User: The target is a stress-response A/B barrel domain-containing protein from Actinomycetes.

Target sequence: MAIRHLVLRQYKDGVTPQQISELESRTRGLAEIPGILNVITGPNLGLVPRSDGFDNVTLIDLESPDTLRDFIAHPIHKETAALSSQLVERSIILDIALD

Starting nanobody, numbered sequentially along the chain: QVQLQESGGGLVQPGGSLRLSCAASGDISNIVINGWYRQAPGHQRELVAVKLASGFELYTESVKGRFTISRDNARKMVYLQMNSLKPEDTAVYYCNAIKDLGVPGRDAFEDYWGQGTQVTVSS

This is the structural model for those sequences.
């Protein structure tokens, strides 16, 4: 059962466009981890004004729920998550099954 | 349980150089990021440089090409080499380390900070 792993991020005050670009680049690099089907990350377009202050939407498709455990433990994820912890004020993580 | 101690700050003329040192002690296993931050009076603390465990480095734009972060794991030291110093670099510089706590099934990190060292670049 494939999973869509959704991460909503609000950046800390003072985070610059360069810092955001570096985090997005490293986030896209998560696609190199075995079991990742797709990675999409980018600014919340705000097309509907109910964003609750979230600045970024990141979307990671996983082959299975078991892949999530391997993904979290992977060194590339750990470094990306640690960098994110320095730039991101808060996040929400949601998972949905893909058909 | 990581303790960080900065040294090497001081007064320097514009165009000069300084090397800041950060000595780490305690349980330094699973450090995933080493970093330097600075805070000038009336400003928020800002990221200056980070070095990931993999060796990847990120600098704030105003110091790129002038400052270099490095790490000596055997000596438990992190350095910031600061060249071509400008009055705008005047700040308290803080050493930082991010430890991965290793919680199964989720990300869990802990920040460690030094006491800070003053760098003053006089015109």
């Amino acid at each position: 059962m494939a999973i869509r792993h959704l991460v909503l991020r609000q950046y800390k005050d003072g985070v610059t466009p360069q810092q955001i670009s570096e985090l997005e680049s490293r986030t896209r690099g998560l696609a190199e981890i075995p079991g990742i089907l797709n990675v999409i990350t980018g600014p919340n377009l705000g097309l509907v004004p109910r964003s609750d202050g979230f600045d970024n939407v990141t979307l990671i498709d996983l082959e299975s729920p078991d892949t999530l455990r391997d993904f979290i433990a992977h060194p590339i994820h750990k470094e990306t998550a640690a960098l994110s912890s320095q730039l991101v004020e808060r996040s929400i993580i949601l998972d949905i099954a893909l058909d | 349980q990581v303790q960080l101690q900065e040294s090497g700050g001081g007064l320097v003329q514009p165009g000069g150089s300084l090397r800041l040192s950060c000595a780490a002690s305690g349980d330094i296993s699973n450090i995933v990021i080493n970093g330097w931050y600075r805070q000038a009076p009336g400003h928020q603390r800002e990221l200056v440089a980070v070095k990931l465990a993999s060796g990847f480095e990120l600098y704030t734009e105003s110091v790129k090409g002038r400052f270099t972060i490095s790490r000596d794991n055997a000596r438990k030291m992190v350095y910031l080499q600061m060249n071509s110093l400008k009055p705008e670099d005047t700040a308290v510089y803080y050493c930082n380390a991010i430890k991965d706590l290793g919680v199964p099934g989720r990300d869990a990190f802990e920040d460690y900070w030094g006491q800070g060292t003053q760098v003053t670049v006089s015109s």

Advisor: Every structure and outcome here is computed, with effects inferred by comparing predicted interfaces rather than measured.

User: Binder F56 in CDR2 rests against target R26, while binder R106 in CDR3 grazes target I72. True or false: F56W with R106Y makes the nanobody a weaker binder.

Advisor: True, it is predicted to be weaker. This variant has no reliable docking position, so its contacts are unknown and neither substitution can be singled out. The starting design remains the template, the best so far, on which the next variant is built.

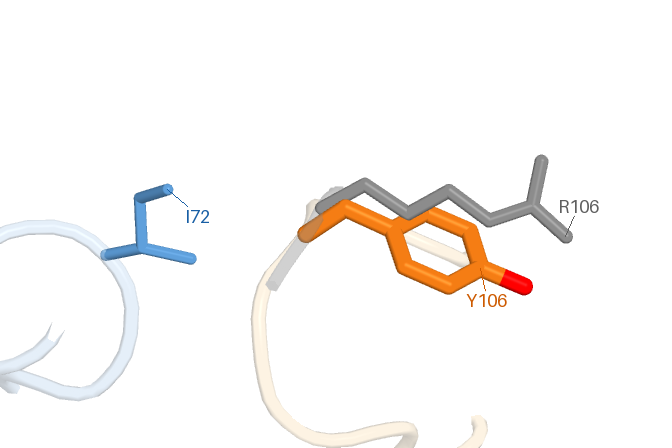
R106Y near target I72, overlaid on the template's pose, with the old side chain gray, the new one orange and target residues blue. These views use one predicted model apiece and draw its polar contacts as dashes; only those that persist from model to model count as bonds in the text.

User: Next come Y59D, G105V, D107T and F109L. Binder Y59 and G105 brush target Q18 and I72 respectively, D107 hydrogen-bonds to target H77, and F109 lies on target A81 and A82. Does this improve or worsen binding?

Advisor: It worsens predicted binding, and no clear pose emerges. Removing the aspartate's charge and the aromatic cover over two alanines could both be costly, but the four changes cannot be separated.

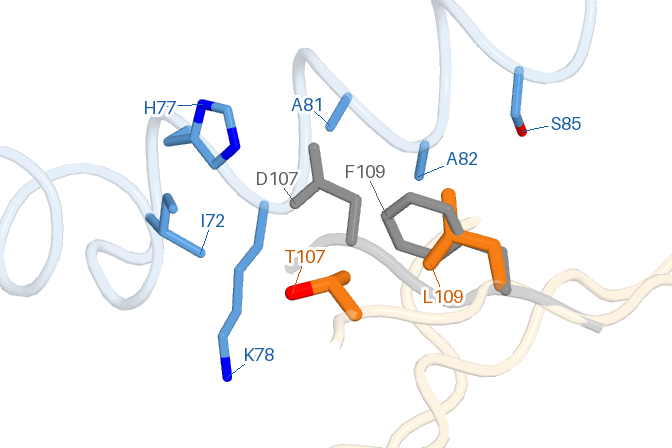
D107T and F109L on the template's pose, near target H77, K78, A81 and A82.

User: Could R106Y alone, at that glancing contact with target I72, weaken the interaction?

Advisor: Yes, it likely does, and the modelled placement is uncertain. Trading a positive charge for an aromatic ring is unfavorable in this template, though so faint an original contact does not explain why.

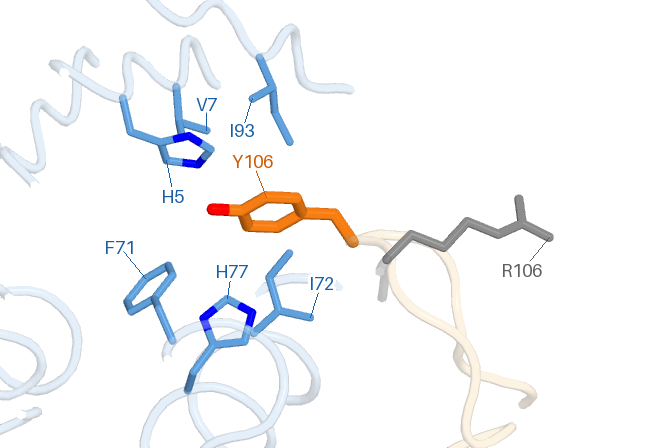
R106Y on the template's pose, near target H5, F71, I72 and H77.

User: Binder I33 in CDR1 packs against target A82 and L83. In CDR3, N96 skims target Q86, I98 leans on it, and F109 covers target A81 and A82. True or false: combining I33K, N96V, I98L and F109Y weakens binding.

Advisor: True, according to the prediction, which finds no dependable pose. Lysine would bring a charge onto a nonpolar patch, a plausible penalty, although any of the other substitutions may contribute.

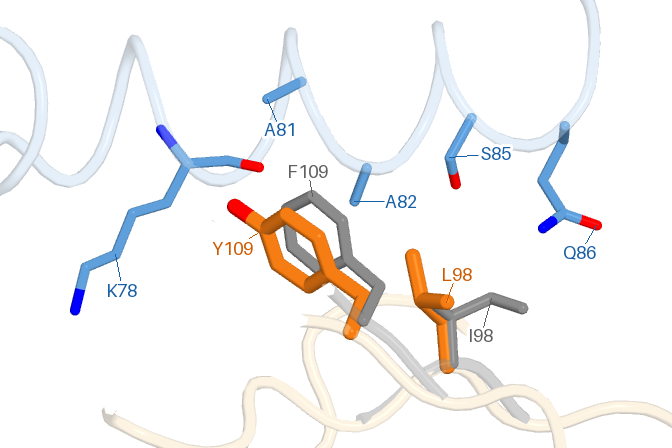
F109Y and I98L on the template's pose, near target A81, A82 and Q86.

User: Binder L52 in CDR2 sits against target R26 and E79, and G105 just reaches target I72. Can you tell me whether L52T with G105S helps or hurts?

Advisor: It is expected to hurt, and the binder's position is unresolved. Leucine can pack along the carbon stems of charged side chains, which the shorter threonine may fail to reach. G105S could matter too.

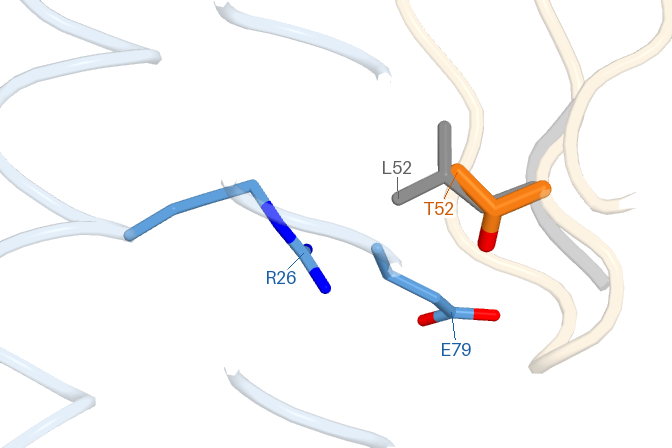
L52T on the template's pose, beside target R26 and E79.

User: Could I33L, L52K, A53S and D111E together weaken the interaction? Binder I33 touches target A82 and L83, L52 touches target R26 and E79, A53's backbone hydrogen-bonds to that E79, and D111 grazes target Q86.

Advisor: Yes, they probably weaken it, with no trustworthy pose predicted. Lysine at 52 might pair with target E79, but it would also sit near the positive R26. That is one suspect among four.

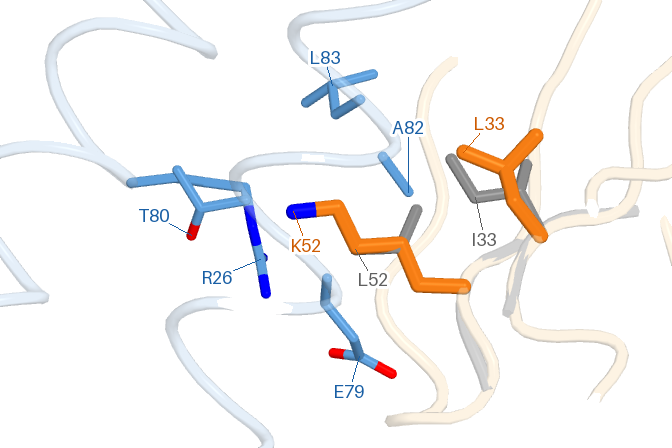
L52K and I33L on the template's pose, near target R26, E79, A82 and L83.

User: True or false: D111Y alone, replacing the CDR3 aspartate that brushes target Q86, makes a weaker binder.

Advisor: True, the computed binding is weaker. Tyrosine offers more surface for packing, but this variant does not dock convincingly, and the contacts leave the loss unexplained.

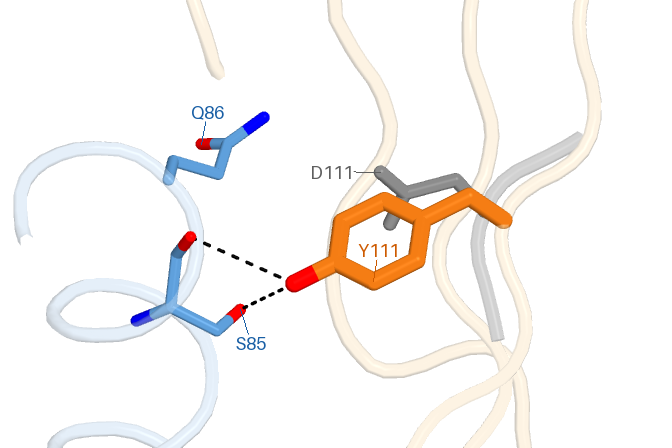
D111Y beside target S85 and Q86.

User: Binder I98 packs against target Q86, and F109 against target A81 and A82. Can you tell me whether I98Q with F109T improves or worsens the interaction?

Advisor: It is predicted to worsen it, with no settled pose. Both substitutions replace hydrophobic side chains with polar ones. Alanine side chains offer no hydrogen bonds, so threonine in particular may give up packing for little return.

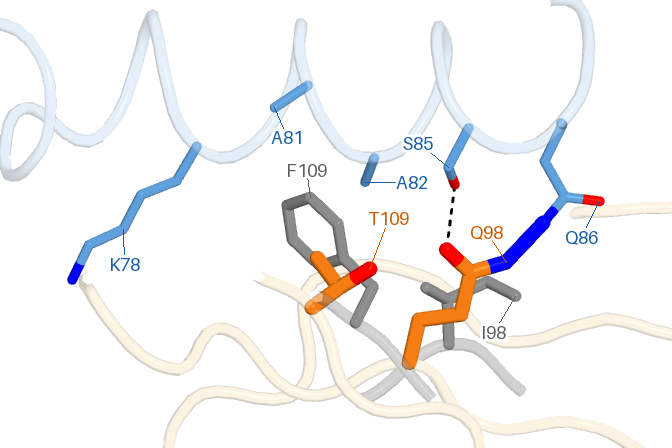
I98Q and F109T near target A81, A82, S85 and Q86.

User: Binder L58 in CDR2 rests on target E22. Could L58I weaken the interaction?

Advisor: Yes, it likely does, and the modelled pose is unreliable. The two residues are equal in size, but isoleucine branches closer to the backbone, so this contact may depend on leucine's shape.

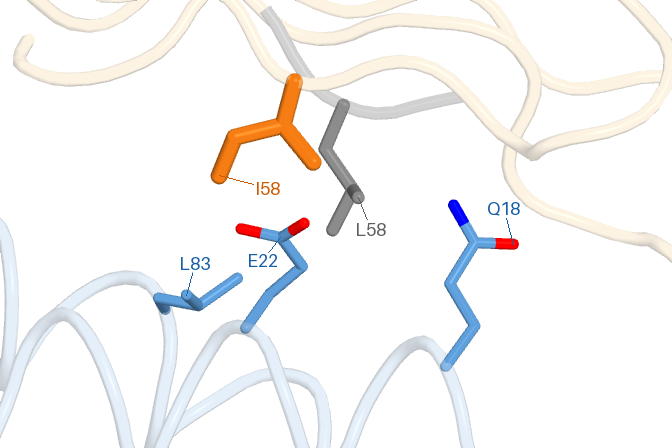
L58I near target Q18, E22 and L83.

User: Binder G102 in CDR3 has no lasting contact with the target, and R106 skims target I72. True or false: G102P with R106Y weakens binding.

Advisor: True, it is predicted to weaken, again without a clear pose. Proline restricts a backbone that glycine leaves flexible, but R106Y already loses ground alone, so the proline's own effect is unknown.

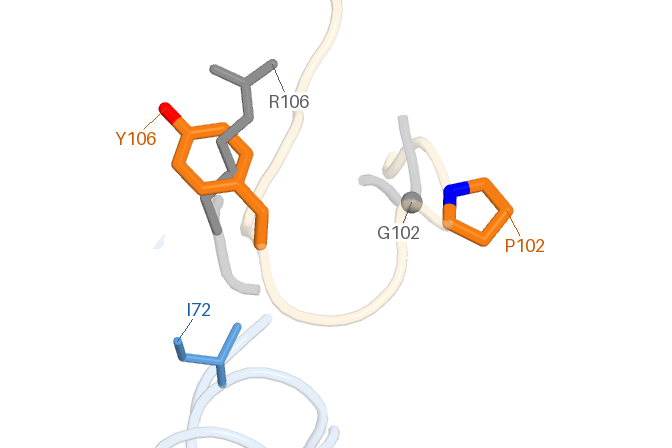
R106Y and G102P with target I72.

User: Can you tell me whether F109L with D111E improves or worsens binding? Binder F109 covers target A81 and A82, while D111 only brushes target Q86.

Advisor: It worsens the computed binding, and the placement is doubtful. Both changes look conservative, yet leucine lacks the flat ring that may suit these small helix residues. The longer glutamate could share the blame.

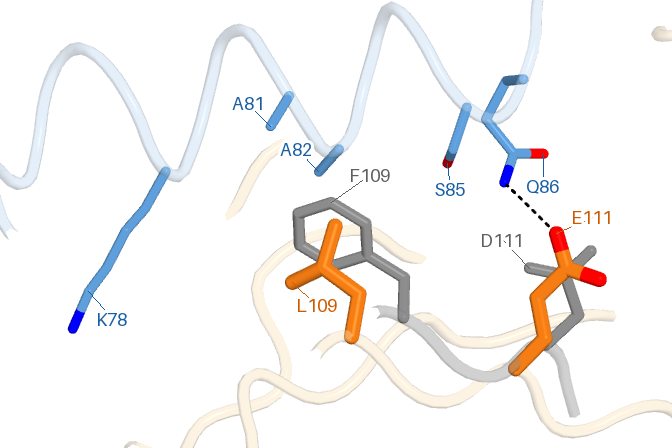
F109L and D111E near target A81, A82, S85 and Q86.

User: Binder L58 contacts target E22, and Y59 grazes target Q18. Could L58E with Y59H weaken the interaction?

Advisor: Yes, that is the expectation, and no firm pose appears. Glutamate beside target E22 may be repelled, while also losing leucine's fit. Y59H is not tested separately. The template is still the starting design.

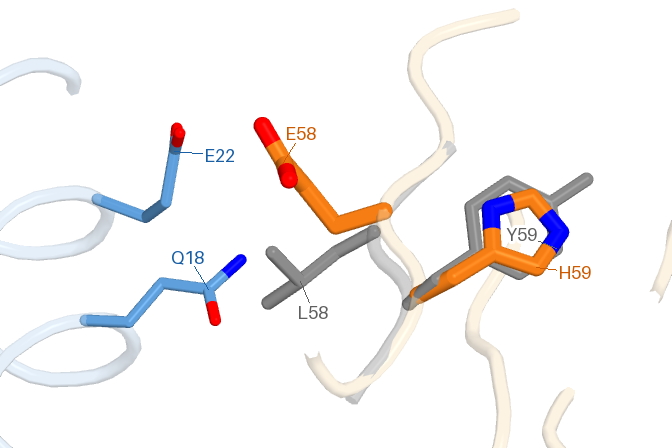
L58E and Y59H on the template's pose, beside target Q18 and E22.

User: Now take I33L, A53S, R106Y and D111Y. Binder I33 packs against target A82 and L83, A53's backbone bonds to target E79, and R106 and D111 skim target I72 and Q86 respectively. True or false: this combination makes a weaker binder.

Advisor: False, it is predicted to be far stronger, and it becomes the template. Binder S53 keeps the backbone bond and adds a side-chain hydrogen bond to target E79. L33 packs on target A82, Y111 settles against target S85, and Y106 lightly touches target I72 and K78. Elsewhere, binder I98 gains packing on target A82, and D107 forms a salt bridge with target K78.

A small hydroxyl suits a carboxylate, and the tyrosine at 111 adds packing, so both may help. Yet each tyrosine is unfavorable alone, and I33L and A53S appear in an earlier losing variant. The gain belongs to the combination.

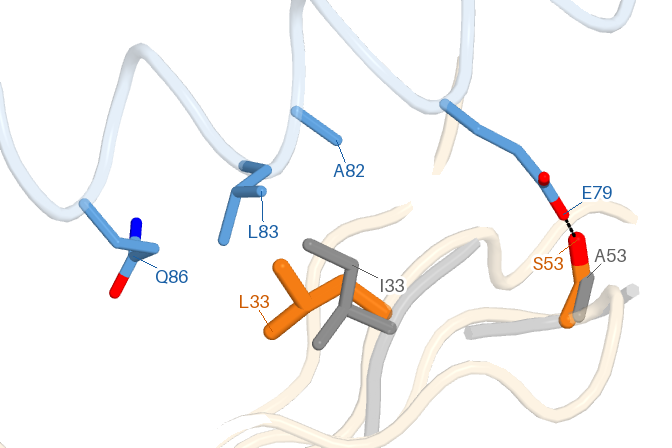
I33L and A53S near target E79, A82, L83 and Q86.

User: Binder I98 now packs against target A82 and Q86. Does I98V improve or worsen binding?

Advisor: It improves predicted binding, and V98 joins the template. Valine makes only light contact with target A82, S85 and Q86, so added packing does not explain the gain. Being one carbon smaller, it may let its neighbors settle more comfortably against the helix.

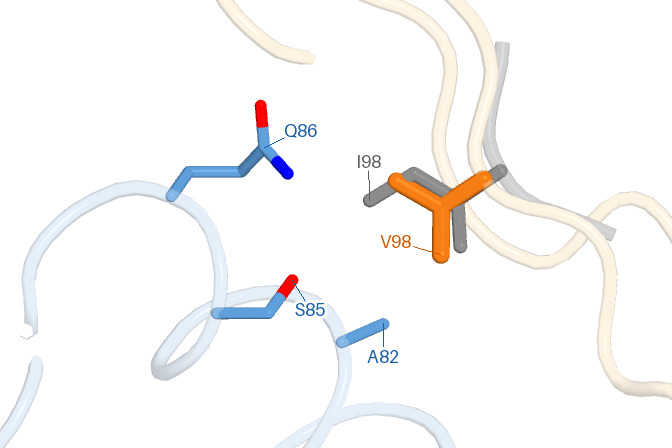
I98V beside target A82, S85 and Q86.

User: Could G105S with F109W weaken the interaction? Binder G105 brushes target I72, and F109 lies over target A81 and A82.

Advisor: Yes, the predicted loss is large, so the template stays. Binder W109 keeps both alanine contacts and reaches target K78, while S105 still only grazes target I72. Binder Y106 gains packing on target H5 and I72, plus a hydrogen bond to H5. However, binder D107 loses its hydrogen bond and packing with target H77 and its salt bridge with target K78. The larger ring, the serine or both may shift CDR3, trading an important anchor for less useful contacts.

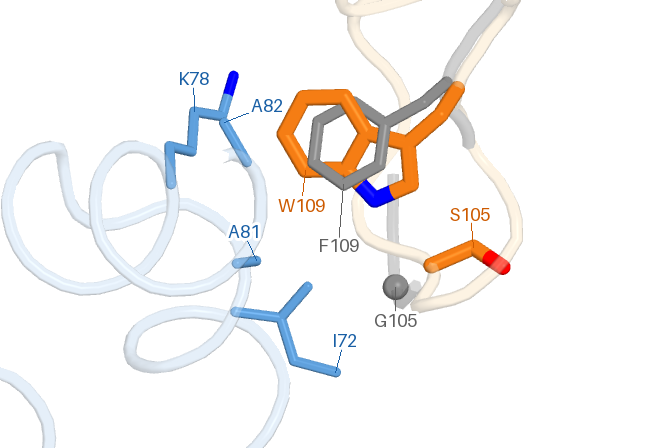
F109W and G105S near target I72, K78, A81 and A82.

User: Binder N30 in CDR1 makes no steady target contact, and F56 rests against target R26. True or false: N30R with F56W makes a weaker binder.

Advisor: False, it is predicted to be stronger, and both enter the template. Binder W56 spans target E22, R26 and L83, and V98 now packs on target A82. R30 has no steady contact either. The broader ring is a plausible source of the gain, but F56W is never tested alone, and it loses when paired with R106Y in the starting design. Its value may depend on the rest of the binder.

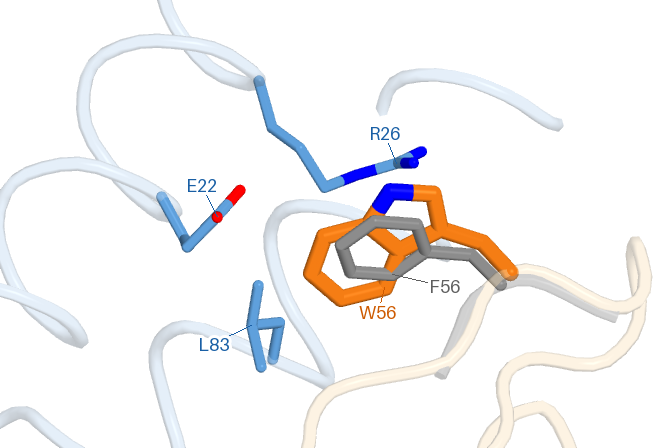
F56W beside target E22, R26 and L83.

User: Binder S53 and S54 each hydrogen-bond to target E79 through backbone and side chain. Binder D100 forms a salt bridge with target K78, and G105 skims target I72. Can you tell me whether S53Y, S54Y, D100Y and G105M together help or hurt?

Advisor: They are predicted to hurt greatly, leaving no credible pose, and the template is unchanged. Tyrosines probably cannot reproduce the serines' close grip on target E79, and D100Y removes the charge that pairs with target K78. The individual costs remain unknown.

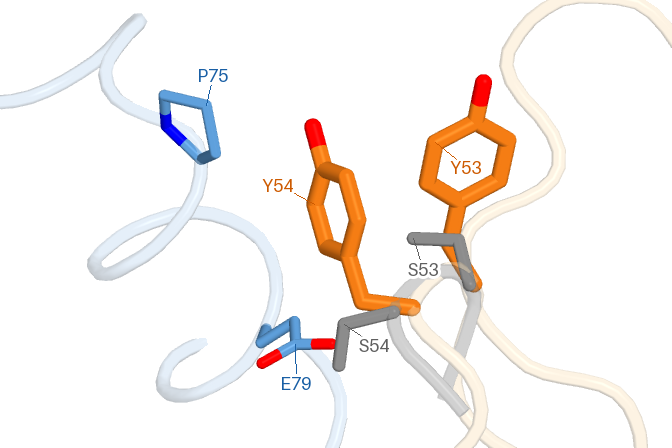
S53Y and S54Y near target P75 and E79.

User: Which design is best overall?

Advisor: The one carrying N30R, I33L, A53S, F56W, I98V, R106Y and D111Y. It is predicted to bind far better than the start, with a confidently modelled interface.

Final sequence: QVQLQESGGGLVQPGGSLRLSCAASGDISRIVLNGWYRQAPGHQRELVAVKLSSGWELYTESVKGRFTISRDNARKMVYLQMNSLKPEDTAVYYCNAVKDLGVPGYDAFEYYWGQGTQVTVSS

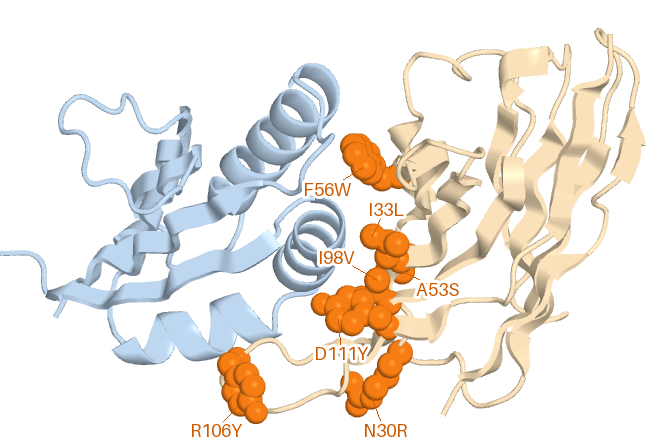
The whole final complex, with the target pale blue, the binder pale orange and side chains that differ from the start as orange spheres.

User: What does this target want from a binder?

Advisor: The predictions favor polar anchors and closely fitted packing along the target's helical surface from H77 to Q86. Small hydrogen-bonding serines at binder 53 and 54 hold target E79. Aspartates at binder 100 and 107 pair with target K78, and D107 also bonds to target H77. Binder Y37, in the framework, and N96 hydrogen-bond to target Q86.

Around target A81 and A82, the favored side chains are hydrophobic: binder V32, L33, V98 and especially F109, since every variant replacing it fares worse, albeit always with other changes. Binder Y111 covers target S85, while L52, W56 and L58 pack across the patch formed by target E22, R26, E79 and L83.

The predictions argue against bulk at the serines, loss of the acidic anchors, charges in place of those hydrophobic residues, and CDR3 changes that pull D107 away. They also caution against judging a substitution in one setting only, since tyrosines at binder 106 and 111 each lose alone yet both belong to the best design.